The target was a DUF4286 family protein from unclassified Dysgonomonas, possibly a single domain of it: MFIYNTTFHIDDDILDDGLVFLKKVYIPQALVSGELYEARLSFIHHQHEESGSSFSLQFRTQSVEDLNNWAQTDGFILQQKMVELFGNKMTGFNTLLEEIDFYK

The starting binder was a nanobody, numbered here sequentially along its chain: EVQLQESGGGLVQAGGSLRLSCAASGSISNVIMTGWYRQAPGKQREVVAVILDSDSAIYVDSVKGRFTISRDNAKNTVYLQMNSLKPEDTAVYYCNVDYLGDGFLTEWGKGTLVTVSS

The two are predicted to dock like this:
């Protein structure tokens, strides 16, 4: 089981627009192919004062192959749209997680 | 298939206003967003404004407060109201639509020229 995490940083002056894009465009479209599923959007609380806000967007995926297929298709287009709309005021850093164990 | 037809371009004095229209025809389902882009001579095409299926709008900084994107669902038409026009707004304006087919698909209009004279 893999978790595809993107940590987004969004500048203050486009925060509302950036969140609308994530909730109304990015997430719905990222789920369409079924290669990614179970989206979770979380606000990241920082320990230090900084400008802007950071968010974690996580999807489950079954394999690295599924993630790569998505990233080369829908993921690429969604990234291009984000750059077109927001430029460098909204940036993302990707991390692939593999669930080792689950404890309840 | 979606076909897009732009209208409303022309010559206008600086400080003036102009309203662009983008009428969509054909089958229009699963639209994600509709937008306006522009390309000035010798420059890359840039986004101006988009309107999402939720009616939320996103604007590039250079047009915020001057331009307004809106939609008339009864006419399948998206508008760009352009106020306080400046010579640097001179460009060919293109509309586009992003929609869901087998993946993320985009259609473009042919463009309409806007010239703002000083």
């Amino acid at each position: 089981m893999f978790i595809y995490n993107t940590t987004f940083h969004i500048d203050d002056d486009i925060l509302d627009d950036g969140l609308v894009f994530l909730k109304k465009v990015y997430i719905p479209q990222a789920l369409v192919s079924g290669e990614l599923y179970e989206a979770r959007l979380s606000f990241i609380h920082h320990q230090h004062e900084e400008s802007g806000s950071s968010f974690s967007l996580q999807f489950r995926t079954q394999s690295v192959e599924d993630l790569n297929n998505w990233a080369q298709t829908d993921g690429f287009i969604l990234q291009q749209k984000m750059v077109e709309l927001f430029g460098n005021k909204m940036t993302g850093f990707n991390t692939l997680l593999e669930e080792i164990d689950f404890y309840k | 298939e979606v076909q897009l037809q732009e209208s409303g371009g022309g010559l206008v004095q600086a400080g003036g206003s102009l309203r662009l229209s983008c009428a969509a025809s054909g089958s229009i389902s699963n639209v994600i967003m509709t937008g306006w882009y522009r390309q000035a001579p010798g420059k890359q095409r840039e986004v101006v404004a988009v309107i999402l299926d939720s009616d939320s709008a996103i604007y590039v900084d250079s047009v915020k407060g001057r331009f307004t994107i809106s939609r008339d669902n009864a006419k399948n038409t998206v508008y760009l109201q352009m106020n306080s026009l400046k010579p640097e707004d001179t460009a060919v304006y293109y509309c586009n639509v992003d929609y869901l087919g087998d993946g993320f698909l985009t259609e473009w209009g042919k463009g309409t020229l806007v010239t703002v004279s000083s």

All structures and effects on binding described here came from computation, not experiment.

## Step 1: position 52

With tyrosine in place of the binder's Leu52, predicted affinity fell sharply. In CDR2, the leucine had rested against the target's Lys24 and Val25. The variant could not be placed reliably on the target, which suggested that a large aromatic side chain fitted poorly here. The starting sequence remained the working design.

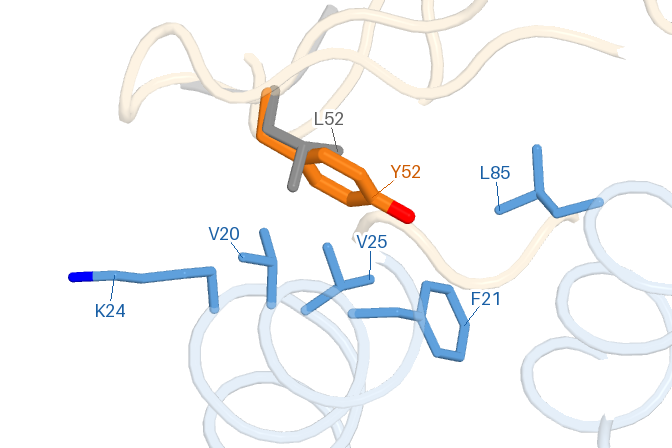
Tyrosine (orange) in place of Leu52 (gray), laid onto the earlier pose near target Lys24 and Val25 (blue). Here and below, any dashes link polar atoms that lie close in one sampled model; a bond that most other predictions lack is treated as absent in the text.

## Step 2: positions 54, 102 and 103

When aspartate was introduced in place of Ser54, and arginine in place of both Asp102 and Gly103, the predicted verdict was a large improvement. Ser54 had only grazed the target's Lys24, whereas aspartate formed a salt bridge with it. In CDR3, two residues without steady contacts found partners: Arg102 paired with target Glu35, and Arg103 lay against target Thr73.

Nearby, the binder's Leu100 and Gly101 engaged target Gln29, while its Ile32 lost that contact and its Tyr37 lost a hydrogen bond to target Lys81. Complementary charges plausibly helped, though no single mutation could be credited. This became the working design.

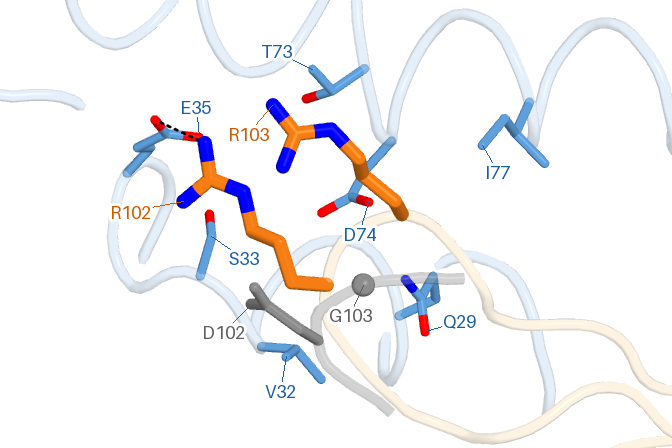
Arginines in place of Asp102 and Gly103, with target Glu35, Thr73 and Asp74.

## Step 3: positions 50, 58 and 104

Glutamate in place of Val50, valine in place of Ile58 and histidine in place of Phe104 gave a large predicted loss of affinity. No trustworthy pose emerged. Val50 had touched the target's Leu85, Ile58 its Asp17 and Phe86, and Phe104 a patch including Val25, Ile77 and Leu78. Burying a charge against Leu85 was one plausible cost, but the mutations were not separated. All were dropped.

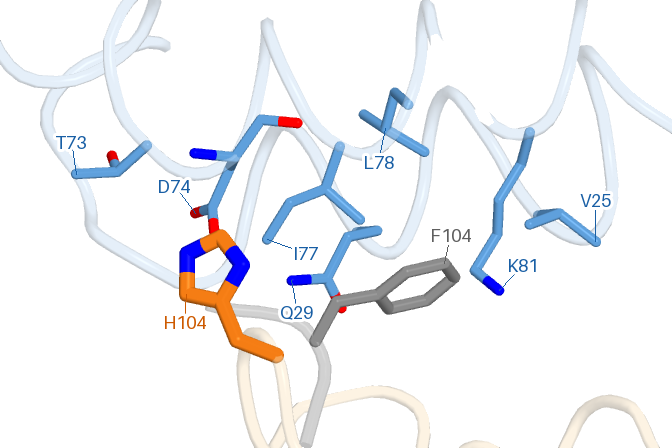
Histidine in place of Phe104, laid onto the earlier pose near target Val25, Ile77 and Leu78.

## Step 4: positions 98, 100 and 104

The variant with leucine in place of Asp98, serine in place of Leu100 and alanine in place of Phe104 was predicted to bind better. Position 98 gave up a salt bridge to the target's Lys81 for light contact with Val25, Ile77 and Lys81. Ser100 traded packing around target Gln29 for a hydrogen bond to it. Ala104 covered less surface than phenylalanine, but its backbone bonded to target Asp74.

The binder's Tyr37 and Asn96 also gained hydrogen bonds to Lys81. Smaller side chains may have let CDR3 settle into better polar contacts. All three mutations entered the working design.

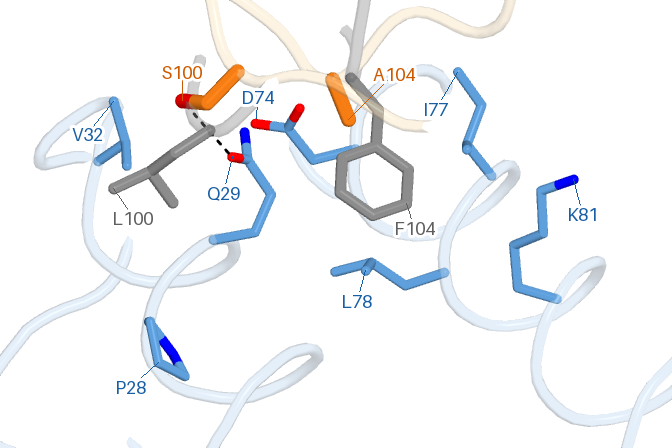
Alanine in place of Phe104 and serine in place of Leu100, with target Gln29, Asp74 and Ile77.

## Step 5: position 106

Glutamate in place of Thr106 made the nanobody a tighter binder in the prediction. Threonine had merely brushed the target's Ile77 and Lys81, while the longer, acidic side chain formed a salt bridge with Lys81. This probably restored the charge pairing given up at position 98. The binder's Leu98 also settled against Lys81, and its Ile32 against target Val25 and Gln29. The mutation was carried forward.

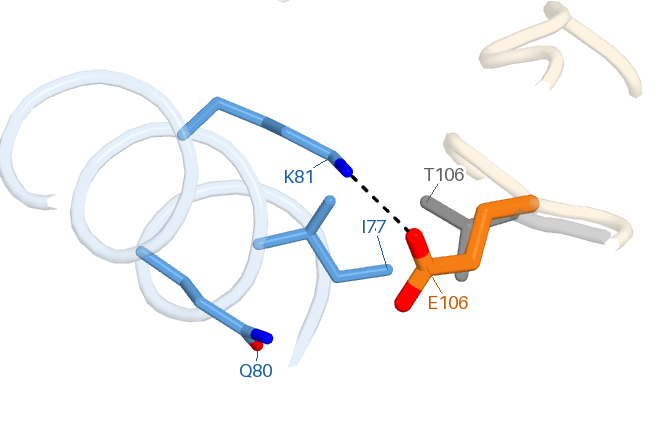
Glutamate in place of Thr106, with target Ile77, Gln80 and Lys81.

## Step 6: position 102

With lysine in place of Arg102, the binder was expected to hold the target about as tightly as before. By now Arg102 only skimmed the target's Val32 and Ser33, and the binder's Arg103 had taken over the pairing with Glu35. Lysine kept the charge and a faint touch on Val32, so little was apparently at stake. The working design kept arginine.

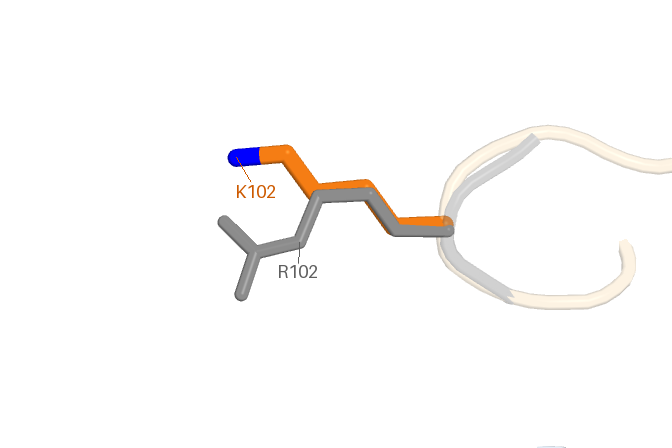
Lysine in place of Arg102, with no target residue close enough to be drawn.

## Step 7: positions 101, 104 and 106

Under serine in place of Gly101, leucine in place of Ala104 and serine in place of Glu106, predicted affinity hardly moved. Ser101 made no steady contact. Leu104 kept the backbone bond to the target's Asp74 and added packing against Ile77 and Leu78. Ser106 reduced the salt bridge with target Lys81 to a hydrogen bond, and the binder's Tyr37 and Ser100 lost their bonds to Lys81 and Gln29, respectively. Gains and losses may have cancelled, and nothing was adopted.

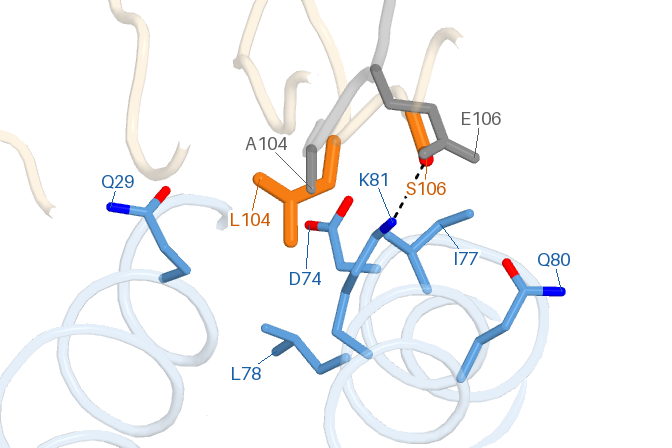
Leucine in place of Ala104 and serine in place of Glu106, with target Ile77, Leu78 and Lys81.

## Step 8: position 29

When phenylalanine was put in place of the binder's Ser29, the computed verdict was essentially no change. Neither residue at this CDR1 position made steady contact with the target, so the added hydrophobic surface seemingly had nothing to bury itself against. Serine stayed.

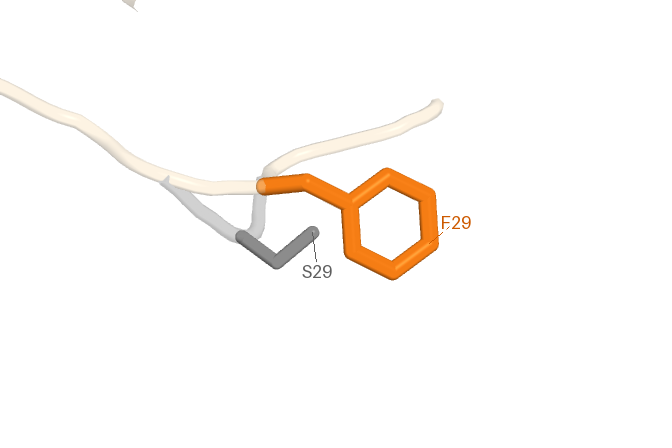
Phenylalanine in place of Ser29, with no target residue near enough to be drawn.

## Step 9: positions 33, 102 and 103

Aspartate in place of Met33, with leucine in place of both Arg102 and Arg103, brought a steep predicted loss of affinity. The complex could no longer be modelled with confidence. Met33 had lain against the target's Lys81 and Leu85. Arg102 had been peripheral, but Arg103 had made salt bridges to target Glu35 and Asp74 and a hydrogen bond to Thr73. Putting charge on a hydrophobic contact, or leucine in a polar site, could each have been responsible. The variant was discarded.

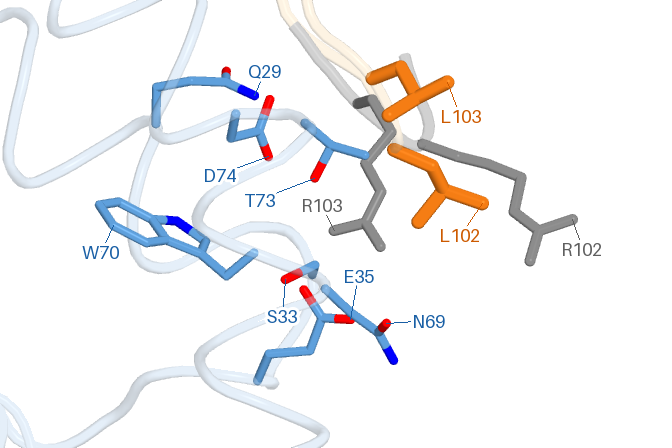
Leucines in place of Arg102 and Arg103, with target Glu35, Thr73 and Asp74.

## Step 10: positions 50, 57 and 101

The variant with proline in place of Val50, serine in place of Ala57 and alanine in place of Gly101 was predicted to bind far worse. Pro50 still met the target's Leu85. Positions 57 and 101 lost only faint contacts with target Asp17 and Val32, and the binder's Arg103 stopped packing against Asp74. These small changes did not explain so large a drop, although proline may have strained the backbone. None was kept.

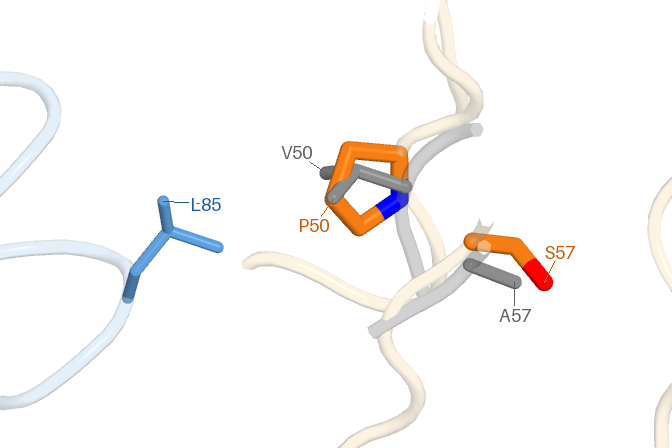
Proline in place of Val50 and serine in place of Ala57, with target Leu85.

## Step 11: positions 98, 100 and 102

Phenylalanine in place of Leu98, alanine in place of Ser100 and phenylalanine in place of Arg102 made for a looser binder in the model. Phe98 extended its reach to the target's Val25 and Leu78, and Phe102 leaned on Ser33. Ala100, however, could not keep serine's hydrogen bond to target Gln29, although the backbone of the binder's Gly101 supplied one. The binder's Ile32 and Arg103 also lost some packing. The added aromatic contact apparently did not cover the losses, and the working design stood.

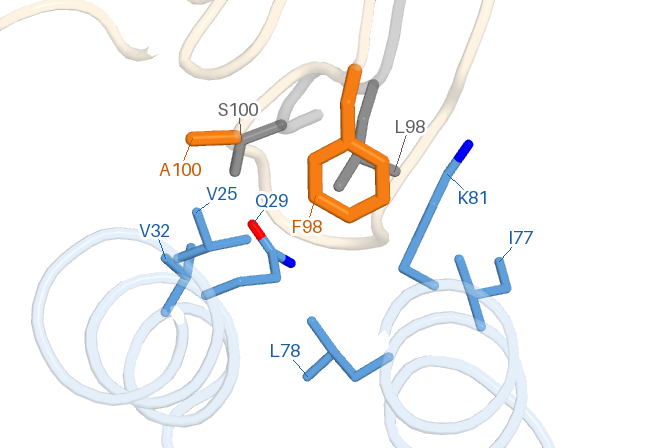
Phenylalanine in place of Leu98 and alanine in place of Ser100, with target Val25, Gln29 and Leu78.

## Step 12: positions 50, 52 and 106

With arginine in place of Val50, asparagine in place of Leu52 and lysine in place of Glu106, the binder was expected to hold the target much less tightly. No dependable pose was found. Each mutation had a possible cost: a charge against the target's Leu85, a polar group against its Val25, and a positive charge where glutamate had paired with its Lys81. The set was rejected.

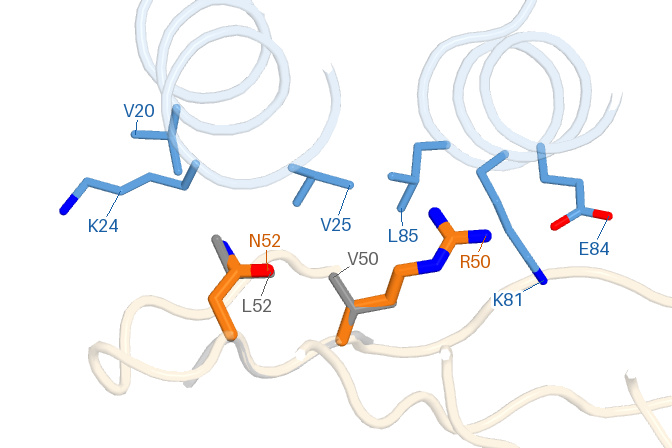
Arginine in place of Val50 and asparagine in place of Leu52, laid onto the earlier pose near target Val25 and Leu85.

## Step 13: position 103

Under histidine in place of Arg103, computed affinity stayed about level. The salt bridges to the target's Glu35 and Asp74 disappeared, but histidine lay against Thr73 and Asp74 and hydrogen-bonded to both. The binder's Glu106 also gained a bond to target Gln80. Polar contact at position 103 therefore seemed to matter more than a full charge. Arginine was retained.

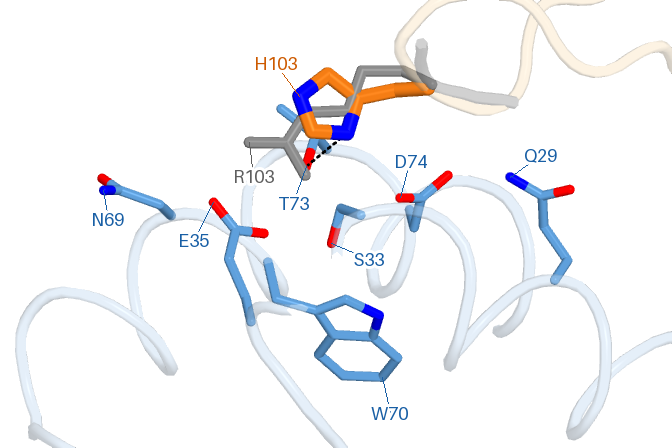
Histidine in place of Arg103, with target Glu35, Thr73 and Asp74.

## Step 14: positions 33, 52 and 96

When serine was introduced in place of Met33, phenylalanine in place of Leu52 and aspartate in place of Asn96, the predicted verdict was severe impairment. The pose shifted. Ser33 lost methionine's contacts with the target's Lys81 and Leu85, and Phe52 moved from Lys24 and Val25 to Asp17, Val20, Phe21 and Leu85. Asp96 paired with target Lys24, whereas asparagine had bonded to Lys81, and the binder's Tyr37 let go of Glu84. As in step 1, an aromatic residue at 52 may have unseated the binder. Nothing was carried forward.

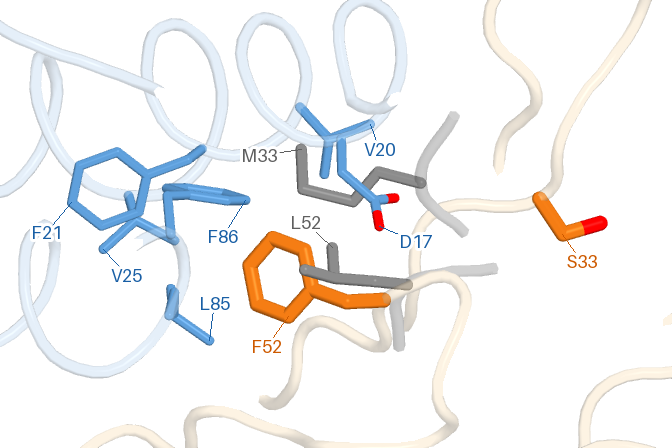
Phenylalanine in place of Leu52 and serine in place of Met33, with the old binder laid onto the new pose near target Val20, Phe21 and Leu85.

## Step 15: position 98

Isoleucine in place of Leu98 gave a predicted loss of affinity. Leucine had touched both Ile77 and Lys81 of the target, while isoleucine kept only Lys81. The two are equal in size, so branching closer to the backbone probably left isoleucine the wrong shape to reach Ile77. Leucine stayed.

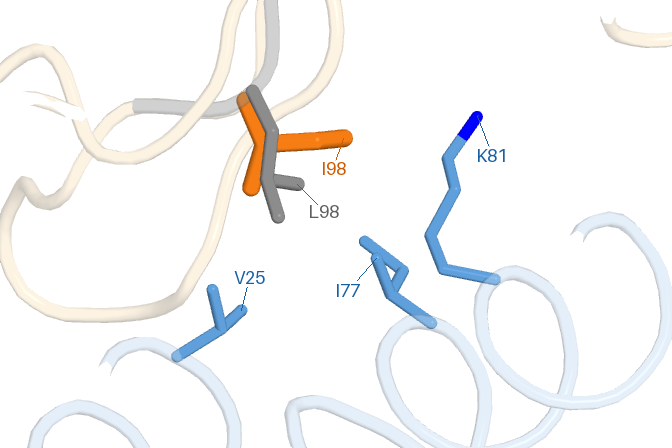
Isoleucine in place of Leu98, with target Val25, Ile77 and Lys81.

## Step 16: position 101

The variant with valine in place of Gly101 was modelled as binding worse. Glycine had only grazed the target's Val32, whereas valine pressed against Gln29, Asp74, Ile77 and Leu78 in a shifted pose. Some contacts appeared elsewhere, but the binder's Tyr37 lost its bond to target Lys81 and its packing against Glu84. Since serine had been tolerated alongside other mutations, the trouble was perhaps valine's branched, hydrophobic bulk. Glycine was kept.

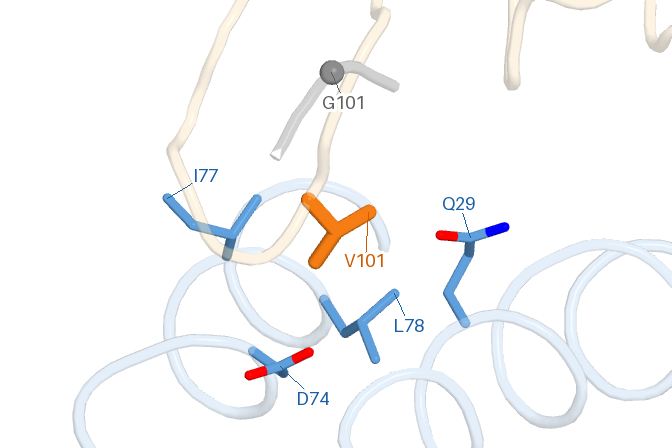
Valine in place of Gly101, with the old binder laid onto the new pose near target Gln29, Asp74, Ile77 and Leu78.

## Step 17: positions 52, 100 and 104

Isoleucine in place of Leu52, glycine in place of Ser100 and arginine in place of Ala104 left the binder predicted to be looser. Ile52 preserved the contacts with the target's Lys24 and Val25. Gly100 lost the side-chain bond to target Gln29, and Arg104 lost alanine's contacts with Gln29 and Asp74. The binder's Arg103 also parted from Glu35. A few contacts formed elsewhere, but disruption of CDR3 seemed the likelier influence. These mutations were not adopted.

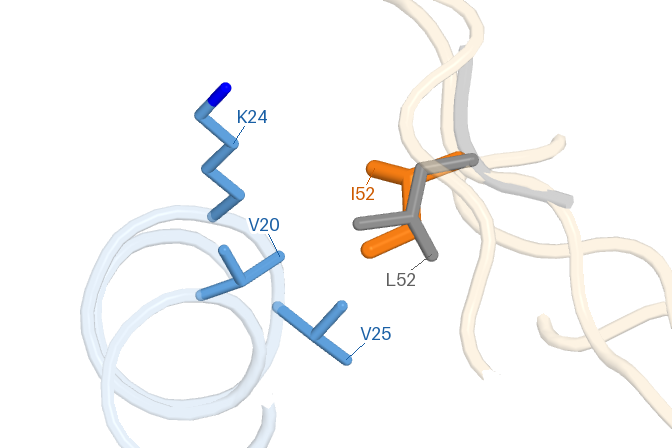
Isoleucine in place of Leu52, with target Val20, Lys24 and Val25.

## The resulting design

The best design overall was the one reached at step 5. It carried Asp54, Leu98, Ser100, Arg102, Arg103, Ala104 and Glu106, had a confidently modelled interface, and was predicted to bind far better than the starting nanobody.

Its sequence was: EVQLQESGGGLVQAGGSLRLSCAASGSISNVIMTGWYRQAPGKQREVVAVILDDDSAIYVDSVKGRFTISRDNAKNTVYLQMNSLKPEDTAVYYCNVLYSGRRALEEWGKGTLVTVSS

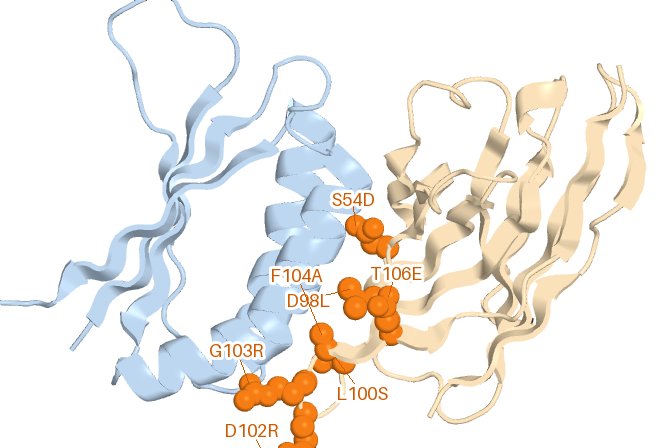
The whole final complex, with the target pale blue, the binder pale orange and side chains differing from the start as orange spheres.

## What this target wanted from a binder

The predictions favored moderately sized nonpolar side chains over the target's hydrophobic surface: Met33, Val47 and Val50 on Leu85, Ile32 and Leu52 on Val25, Ile58 on Phe86, and Leu98 on Ile77. Single mutations supported leucine at 52 over tyrosine, and at 98 over isoleucine.

Around that surface, they favored matched polar partners. The target's Lys81 was central, engaging the binder's Glu106, Asn96 and Tyr37, the last of which also bonded to Glu84. Target Lys24 paired with Asp54, and target Gln29 with Ser100. The target's Glu35, Thr73 and Asp74 region suited a hydrogen-bonding arginine or histidine at 103, while alanine or leucine at 104 preserved a backbone bond to Asp74. The binder's positions 29 and 102 offered little in the swaps tried singly.

The predictions argued against aromatic residues at 52 and valine at 101. Less certainly, because these came only in combinations, they disfavored charge or proline at 50, small polar residues at 33, leucine at 103, arginine at 104 and lysine at 106. Extra hydrophobic contact did not improve predicted binding when it came at the expense of the established hydrogen bonds.